Substitutions in a minibinder against an HTH hxlR-type protein

The target is an HTH hxlR-type domain-containing protein from Actinomycetes.

Target sequence: MDARPEGVVTGVWHDGAVPGPIVVGRPRECSIADALAVIGDRWSLLIVRELGFGVTRFTDIRSNTGAPREILTARLRKLEAEGVIIRTPYQQRPARFEYSLTDAGRQLGPVLQTLRGWGEAFA

Starting binder sequence: DKEAIEFAENFGILDDLRSQIRKMSDDELRAKGEELKAKLAKAESEGRSEQYRTVLRRLIEEVREERARRAQ

Here is the predicted structure of the unmutated complex.
Amino acid sequence: MDARPEGVVTGVWHDGAVPGPIVVGRPRECSIADALAVIGDRWSLLIVRELGFGVTRFTDIRSNTGAPREILTARLRKLEAEGVIIRTPYQQRPARFEYSLTDAGRQLGPVLQTLRGWGEAFA
Amino acid sequence: DKEAIEFAENFGILDDLRSQIRKMSDDELRAKGEELKAKLAKAESEGRSEQYRTVLRRLIEEVREERARRAQ
């Protein structure tokens, strides 16, 4: 775990403008940050929880999570692209799809269990 | 069957229900049992996943056990 030298930030952020040269200090590299880039939004772990329950269809996932339709659509696409979930057909006419967890997605179960316990105790 | 339950345990689903039902009144617990049975019946009629149906059956049993405990 090698730390790189901190840079001095020089530059200005503008509305609608392309920023000039900016050198930003390096945040600590960590696998938790990598995970949060994938699942660190409001909805992703709730979606994973539904799939862990065995709820697999868009409308049921939406109802159970409370996610707005456009947000759920985007989150499902991202989770699929990141290899957390897969989409498979279960009916051909009309074509209908189900979502399920990959092995990577299933590995999030213990995270959800710990989060449940924390939420019960402190939230 | 056994794998489905262990999977649900790993996701905190069973513990979440257990925490909820301990806080429910007798009427709320009865209503929860009816809700879960209706969800299972719907899931069976619609051919929903085996995982979902198995977990629902376990949740129904959890409610039944708590009701029996209170009846002592």
């Amino acid at each position: 775990m090698d730390a790189r030298p901190e840079g001095v930030v020089t530059g200005v952020w503008h509305d609608g403008a392309v920023p000039g040269p900016i050198v930003v200090g390096r945040p600590r590299e960590c696998s938790i940050a990598d995970a949060l880039a994938v699942i660190g939004d409001r909805w992703s772990l709730l979606i994973v929880r539904e799939l862990g329950f065995g709820v697999t269809r868009f409308t049921d996932i939406r109802s159970n999570t409370g996610a707005p339709r456009e947000i759920l659509t985007a989150r499902l696409r991202k989770l699929e692209a990141e290899g957390v979930i897969i989409r498979t057909p279960y009916q051909q006419r009309p074509a209908r799809f189900e979502y399920s967890l990959t092995d990577a997605g299933r590995q999030l179960g213990p995270v959800l269990q710990t989060l449940r316990g924390w939420g019960e105790a402190f939230a | 069957d056994k794998e489905a339950i262990e999977f649900a345990e790993n996701f905190g689903i069973l513990d979440d229900l257990r925490s909820q039902i301990r806080k429910m009144s007798d009427d709320e617990l009865r209503a929860k049992g009816e809700e879960l049975k209706a969800k299972l019946a719907k899931a069976e009629s619609e051919g929903r996943s085996e995982q979902y149906r198995t977990v629902l059956r376990r949740l129904i049993e959890e409610v039944r056990e708590e009701r029996a405990r209170r009846a002592q």

Every structure and binding outcome described here is computed rather than measured.

Binder F11, in helix 1, packs against target V48, G52, L101, G109 and L112, while binder Y52, in helix 4, covers target F53, G54 and V55. Would F11P+Y52V be predicted to mature affinity?

Result: No, it erodes predicted affinity, and the starting design remains the running best. The variant cannot be placed reliably on the target. Losing two aromatic rings probably removes important packing, though their shares cannot be separated here.

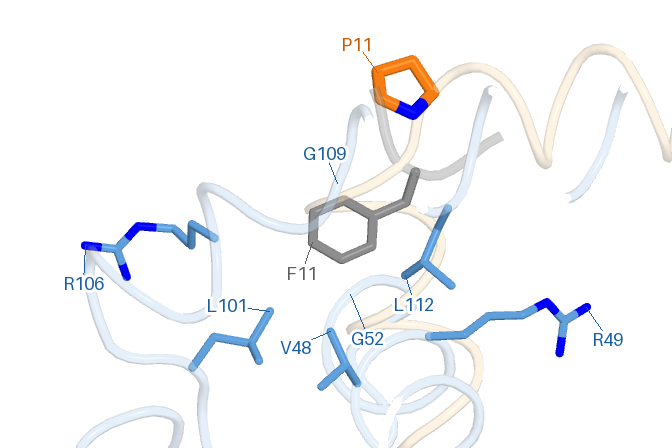
F11P is overlaid on the earlier pose, with the old side chain gray, the new one orange and target residues, including V48, L101 and L112, blue. Here and below, any dashes link polar atoms that lie close in one sampled model; the text follows the consensus of the predictions, so the two can differ.

Binder E9, in helix 1, grazes target Q113. Binder loop residue R48 forms a salt bridge with target D60 but lies against the similarly charged target R57. Is E9D+R48Q expected to hold the target more firmly than the running best does?

Result: Yes, far more firmly in the prediction, and this variant becomes the running best. The binder's D9 makes a backbone hydrogen bond to target Q113, and its Q48 only brushes target R57 and D60. Binder K42 gains a salt bridge with target D60, and binder E46 gains a backbone hydrogen bond to target R57, despite nearing the negative D60. Relief of arginine repulsion may help, but neither substitution is tested alone.

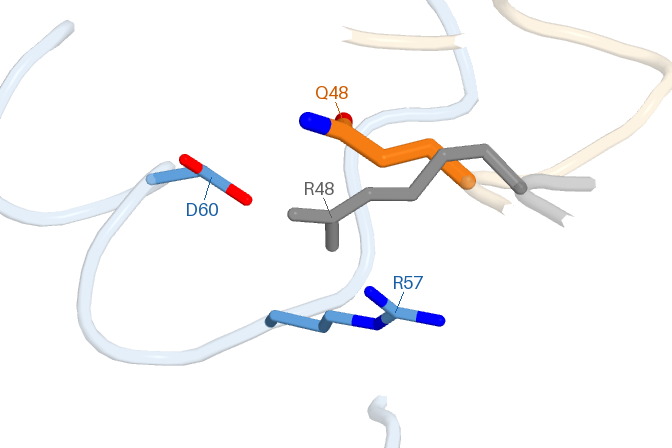
R48Q is shown with target R57 and D60.

In binder helix 2, D15 hydrogen-bonds to target Q113 and rests against target R116, while K23 has no lasting contact. Is D15E+K23H worth synthesizing for tighter binding?

Result: No, it is predicted to bind worse. Binder E15 gains a salt bridge with target R116 but loses the bond to Q113, and binder H23 skims target E120. Binder Q51 also loses its hydrogen bond to the target G52 backbone. The new charge pair apparently does not repay those losses.

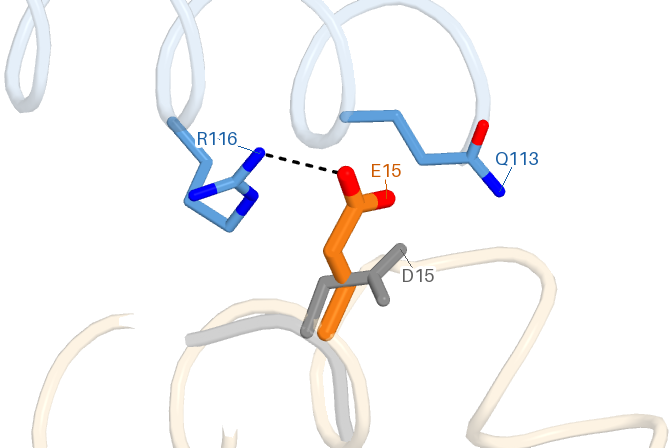
D15E is shown with target Q113 and R116.

Binder S19, in helix 2, hydrogen-bonds to target E120, and binder S49, in a loop, to the backbone of target G54. Which predicted bin fits S19N+S49L: stronger binder, weaker binder or no change?

Result: Weaker binder, by a large computed margin. Binder N19 and L49 lie against target E120 and T56 respectively, without either serine's hydrogen bond. Binder Q51 stops packing against target G54, although binder K39 gains a hydrogen bond to target N64. Small hydroxyl groups may suit one or both sites better.

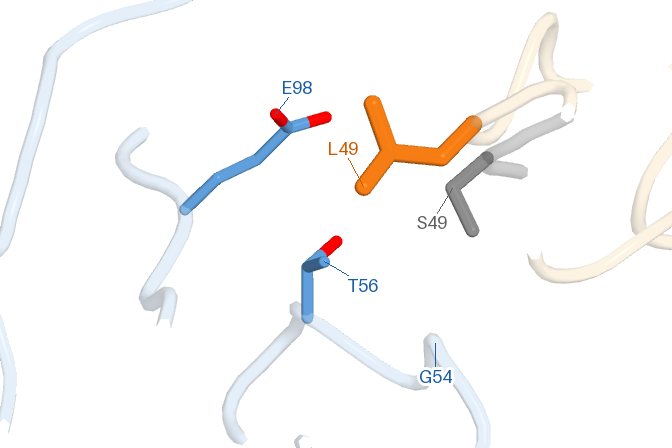
S49L is shown with target G54, T56 and E98.

Binder I13, in helix 2, contacts target F53, as does binder Y52, which also meets target G54 and V55. Would I13L+Y52F count as affinity-maturing in the prediction?

Result: No, modelled affinity falls sharply, and no dependable bound arrangement emerges. Both substitutions look conservative, but the branching of isoleucine, the hydroxyl of tyrosine or both may matter to the fit.

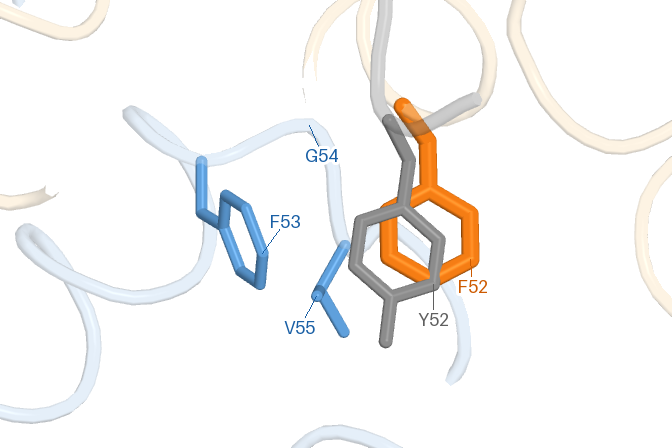
Y52F is shown with target F53, G54 and V55.

Y52V alone puts a short, branched side chain where the binder's ring covers target F53, G54 and V55. Does it leave the target more firmly bound than the running best does?

Result: No, the predicted hold is far less firm, with no trustworthy placement of the binder. Valine probably cannot span the surface that tyrosine covers, and it is also a poor helix former.

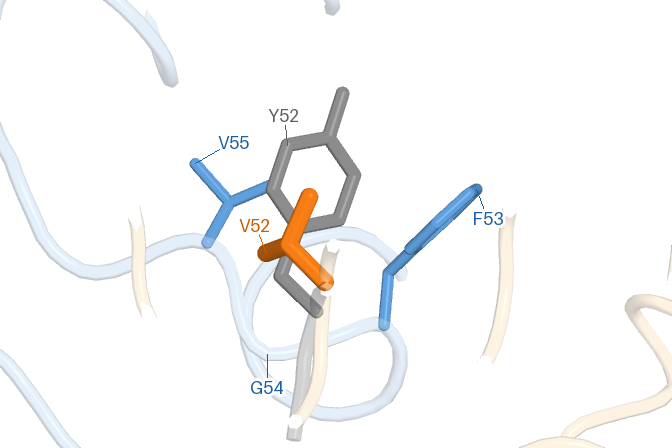
Y52V is shown with target F53, G54 and V55.

In the running best, F11 nestles among target V48, G52, L101, R106, G109 and L112, and binder loop residue G47 makes a backbone hydrogen bond to target R57. If tighter binding is the goal, is F11N+G47Q worth making?

Result: No, it is expected to bind far worse, and its position on the target is uncertain. Polar asparagine seems ill suited to a largely hydrophobic pocket, and replacing glycine could also strain the loop.

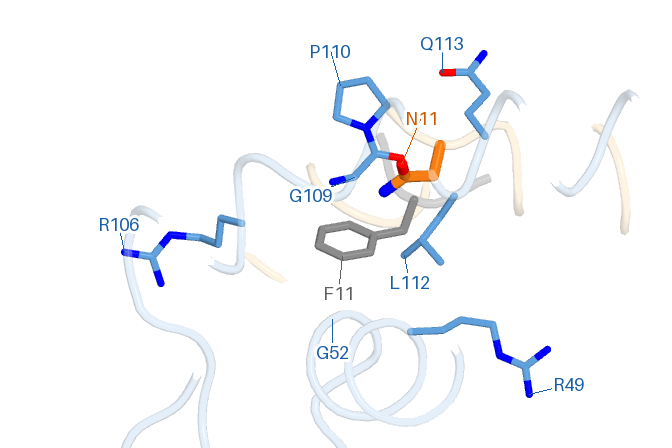
F11N is shown with target residues including G52, R106, G109 and L112.

Binder D16, in helix 2, leans against target R116. Does D16E sort as a predicted stronger binder, weaker binder or no change?

Result: No change, with computed binding about the same, so the running best keeps D16. The longer glutamate retains the contact and adds a salt bridge with target R116. The contacts do not explain why this brings no gain.

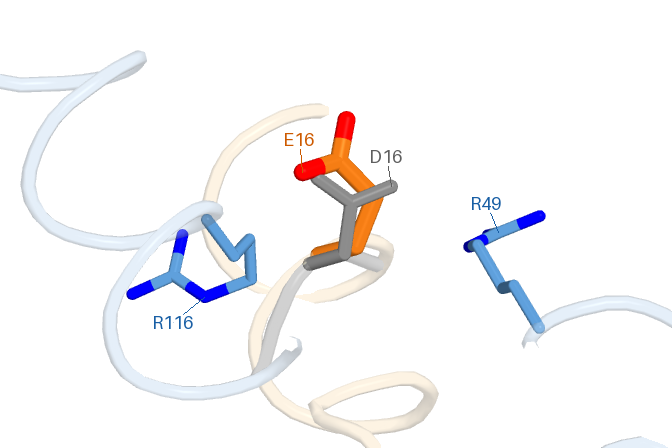
D16E is shown with target R49 and R116.

Binder Q48 lightly touches target R57 and D60. Binder Q51, in helix 4, hydrogen-bonds to the target G52 backbone and sits against target G54. Would Q48D+Q51K be expected to mature affinity?

Result: No, it greatly erodes predicted affinity. Binder D48 forms a salt bridge with target R57 but brings negative charge close to target D60. Binder K51 still meets target G54 but lacks the backbone hydrogen bond. Both the repulsion and the missing bond may contribute.

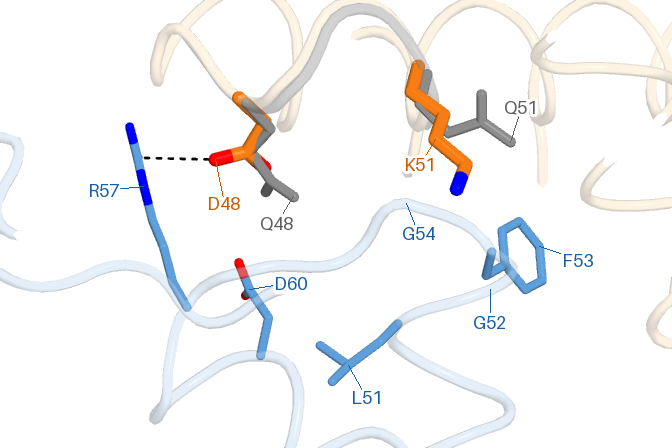
Q48D+Q51K is shown with target residues including G52, G54, R57 and D60.

F11Y adds a hydroxyl to the binder ring seated among target V48, L101, L112 and their neighbors. Is the target predicted to be held more firmly than by the running best?

Result: No, much less firmly according to the calculation, which finds no convincing bound structure. Since the ring is retained, aromaticity alone seems insufficient. The pocket may lack room or a bonding partner for the hydroxyl.

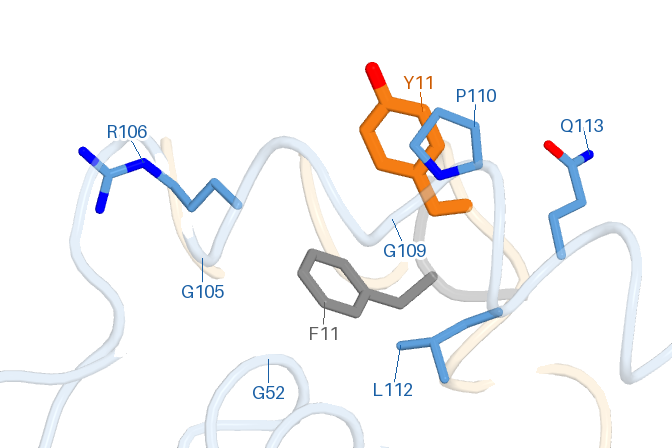
F11Y is shown with target residues including G52, G105, G109 and L112.

F11P alone removes the binder's ring from that same target pocket around V48, L101 and L112. Does this variant merit synthesis as a tighter binder?

Result: No, modelled binding is far worse, and no contacts can be assigned with confidence. Proline probably leaves the pocket unfilled and, lacking a backbone amide hydrogen, may also distort helix 1.

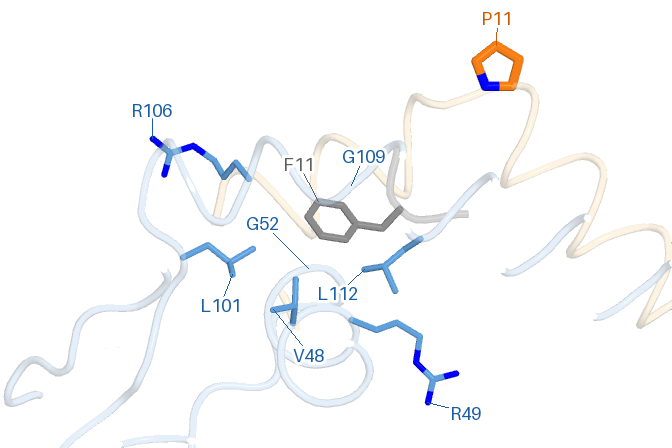
F11P is overlaid on the earlier pose beside target residues including V48, L101 and L112.

Binder Q20, in helix 2, makes no persistent contact, while binder Q48 just reaches target R57 and D60. Where does the prediction put Q20E+Q48D: stronger binder, weaker binder or no change?

Result: Weaker binder, as modelled. Binder E20 still has no steady partner, and binder D48 again pairs with target R57 while approaching target D60. With opposite target charges side by side, either charge at binder position 48 meets some repulsion. That may favor neutral glutamine, although Q20E could share in the loss.

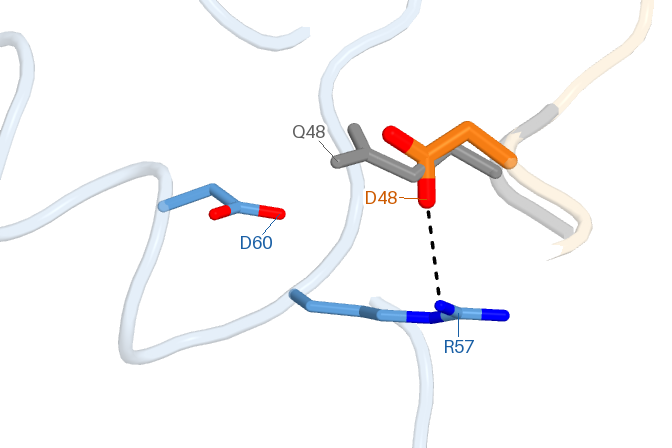
Q48D is shown with target R57 and D60.

Y52A trims the binder side chain lying across target F53, G54 and V55 to a methyl group. Would it be considered affinity-maturing on computed evidence?

Result: No, predicted affinity drops steeply. Binder A52 reaches only target G54, which suggests that coverage of target F53 and V55 is an important part of what tyrosine supplies.

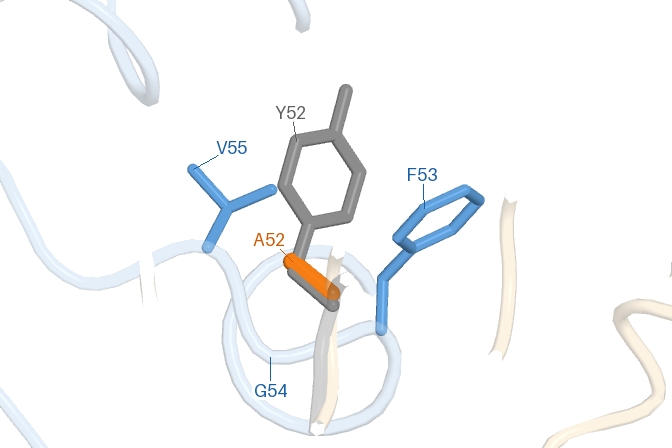
Y52A is shown with target F53, G54 and V55.

Binder V55 touches target F53 from helix 4, one turn beyond binder Y52 and its contacts with target F53, G54 and V55. Should Y52L+V55A be expected to grip more firmly than the running best?

Result: No, its predicted grip is much weaker, and its docking is unresolved. Leucine is hydrophobic but lacks a flat ring, and alanine is shorter than valine, so together they may leave target F53 poorly covered.

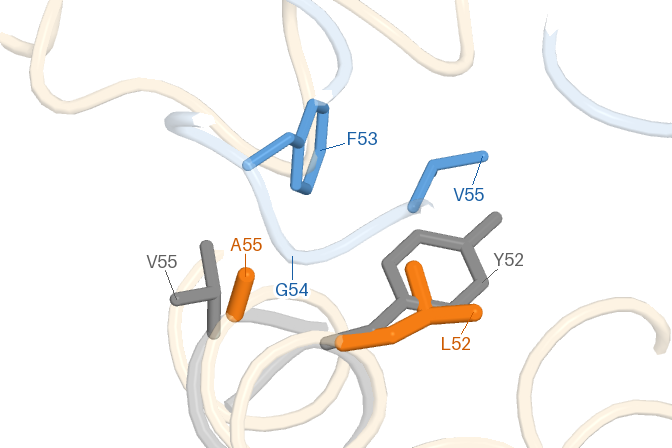
Y52L+V55A is overlaid on the earlier pose beside target F53, G54 and V55.

F11S places a small polar side chain where the binder's phenylalanine meets target V48, L101, L112 and nearby residues. Is it worth synthesizing to tighten binding?

Result: No, it is predicted to bind far worse, without a reliable binding geometry. As with the other replacements here, the likely cause is loss of a close, nonpolar fit.

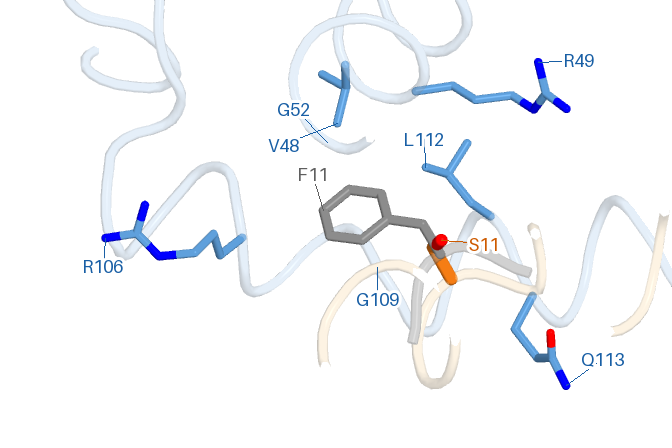
F11S is shown with target residues including V48, G52, G109 and L112.

Binder F7, in helix 1, lies against target G52, L101 and R106, all of which also contact binder F11. Is F7K+F11P a predicted stronger binder, weaker binder or no change?

Result: Weaker binder, by a wide predicted margin, and no credible complex emerges. F11P alone already causes a large loss, so this variant says little about lysine at position 7.

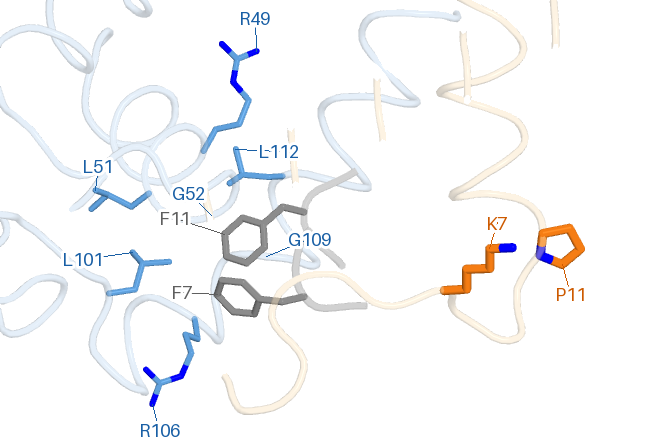
F7K+F11P is overlaid on the earlier pose beside target residues including G52, L101, R106 and L112.

F7Q exchanges the binder ring touching target G52, L101 and R106 for a flexible amide side chain. Would it be predicted to mature affinity?

Result: Yes, it matures predicted affinity, and the variant becomes the running best. Binder Q7 gives up packing with target L101 and R106, but stays against target G52 and hydrogen-bonds to its backbone. Satisfying that backbone group appears to be worth more here than the ring's packing.

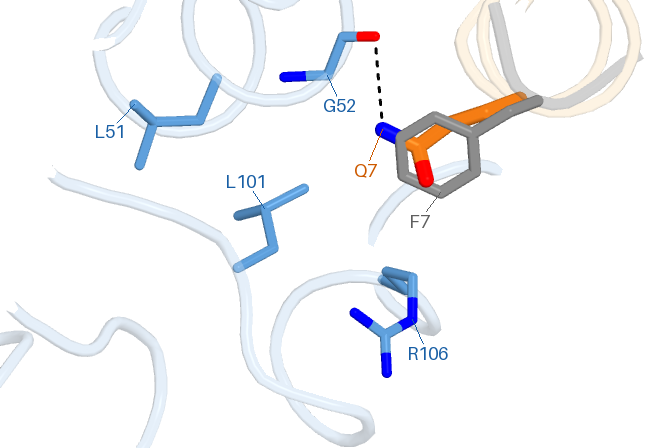
F7Q is shown with target L51, G52, L101 and R106.

Binder G12, in the loop between helices 1 and 2, grazes target Q113 and R116. Binder D15 hydrogen-bonds to the former and rests against the latter. Does G12P+D15S leave the target more firmly bound than the running best does?

Result: No, far less firmly in the prediction, and the binder's placement is unclear. Proline may disrupt a turn that glycine permits, while serine removes a negative charge beside target R116. Either could be responsible.

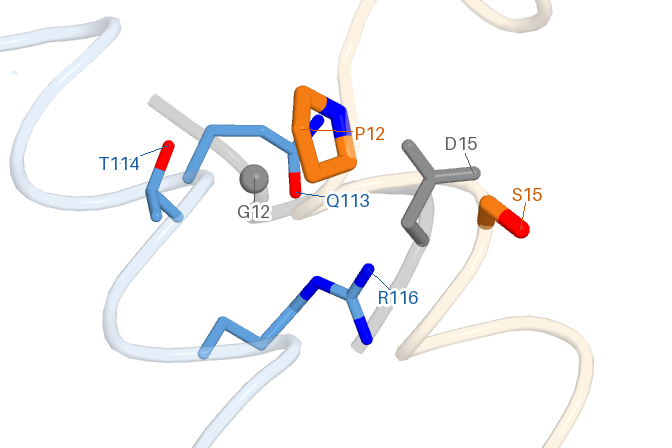
G12P+D15S is overlaid on the earlier pose beside target Q113, T114 and R116.

The best design overall carries F7Q+E9D+R48Q. It is predicted to bind far better than the starting design, with a confidently modelled interface.

Final binder sequence: DKEAIEQADNFGILDDLRSQIRKMSDDELRAKGEELKAKLAKAESEGQSEQYRTVLRRLIEEVREERARRAQ

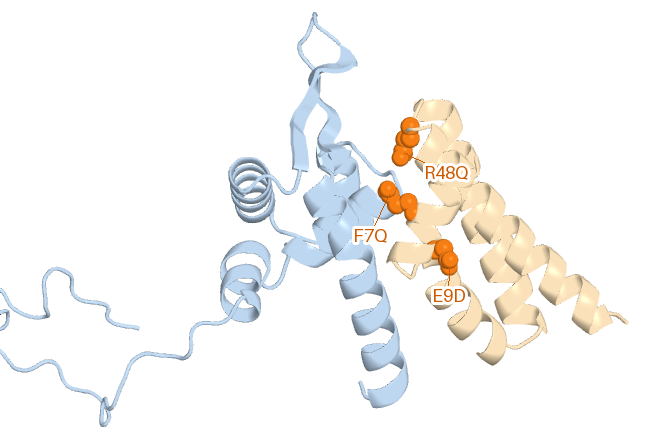
The whole final complex shows the target in pale blue and the binder in pale orange, with side chains that differ from the start as orange spheres.

The predictions favor two aromatic anchors on the binder: phenylalanine at 11, in the pocket formed around target V48, L101 and L112, and tyrosine at 52, across target F53, G54 and V55. Hydrophobic binder residues I13, V55, L56 and L59 complete the packing around target F53, though none is varied alone.

Around these anchors, they favor neutral hydrogen-bonding groups: binder Q7 and Q51 for the target G52 backbone, binder S49 for the target G54 backbone and binder S19 for target E120. Near target Q113 and R116, the binder keeps aspartates at 9, 15 and 16, with glutamate tolerated at 16. Neutral glutamine at binder position 48, introduced together with D9, appears to suit the mixed charges of target R57 and D60.

The predictions argue most clearly against shrinking either anchor or adding polarity at binder position 11. Paired substitutions also suggest avoiding a charge at 48, replacement of the loop glycines at 12 and 47, and the sacrifice of existing hydrogen bonds for extra bulk or a new salt bridge.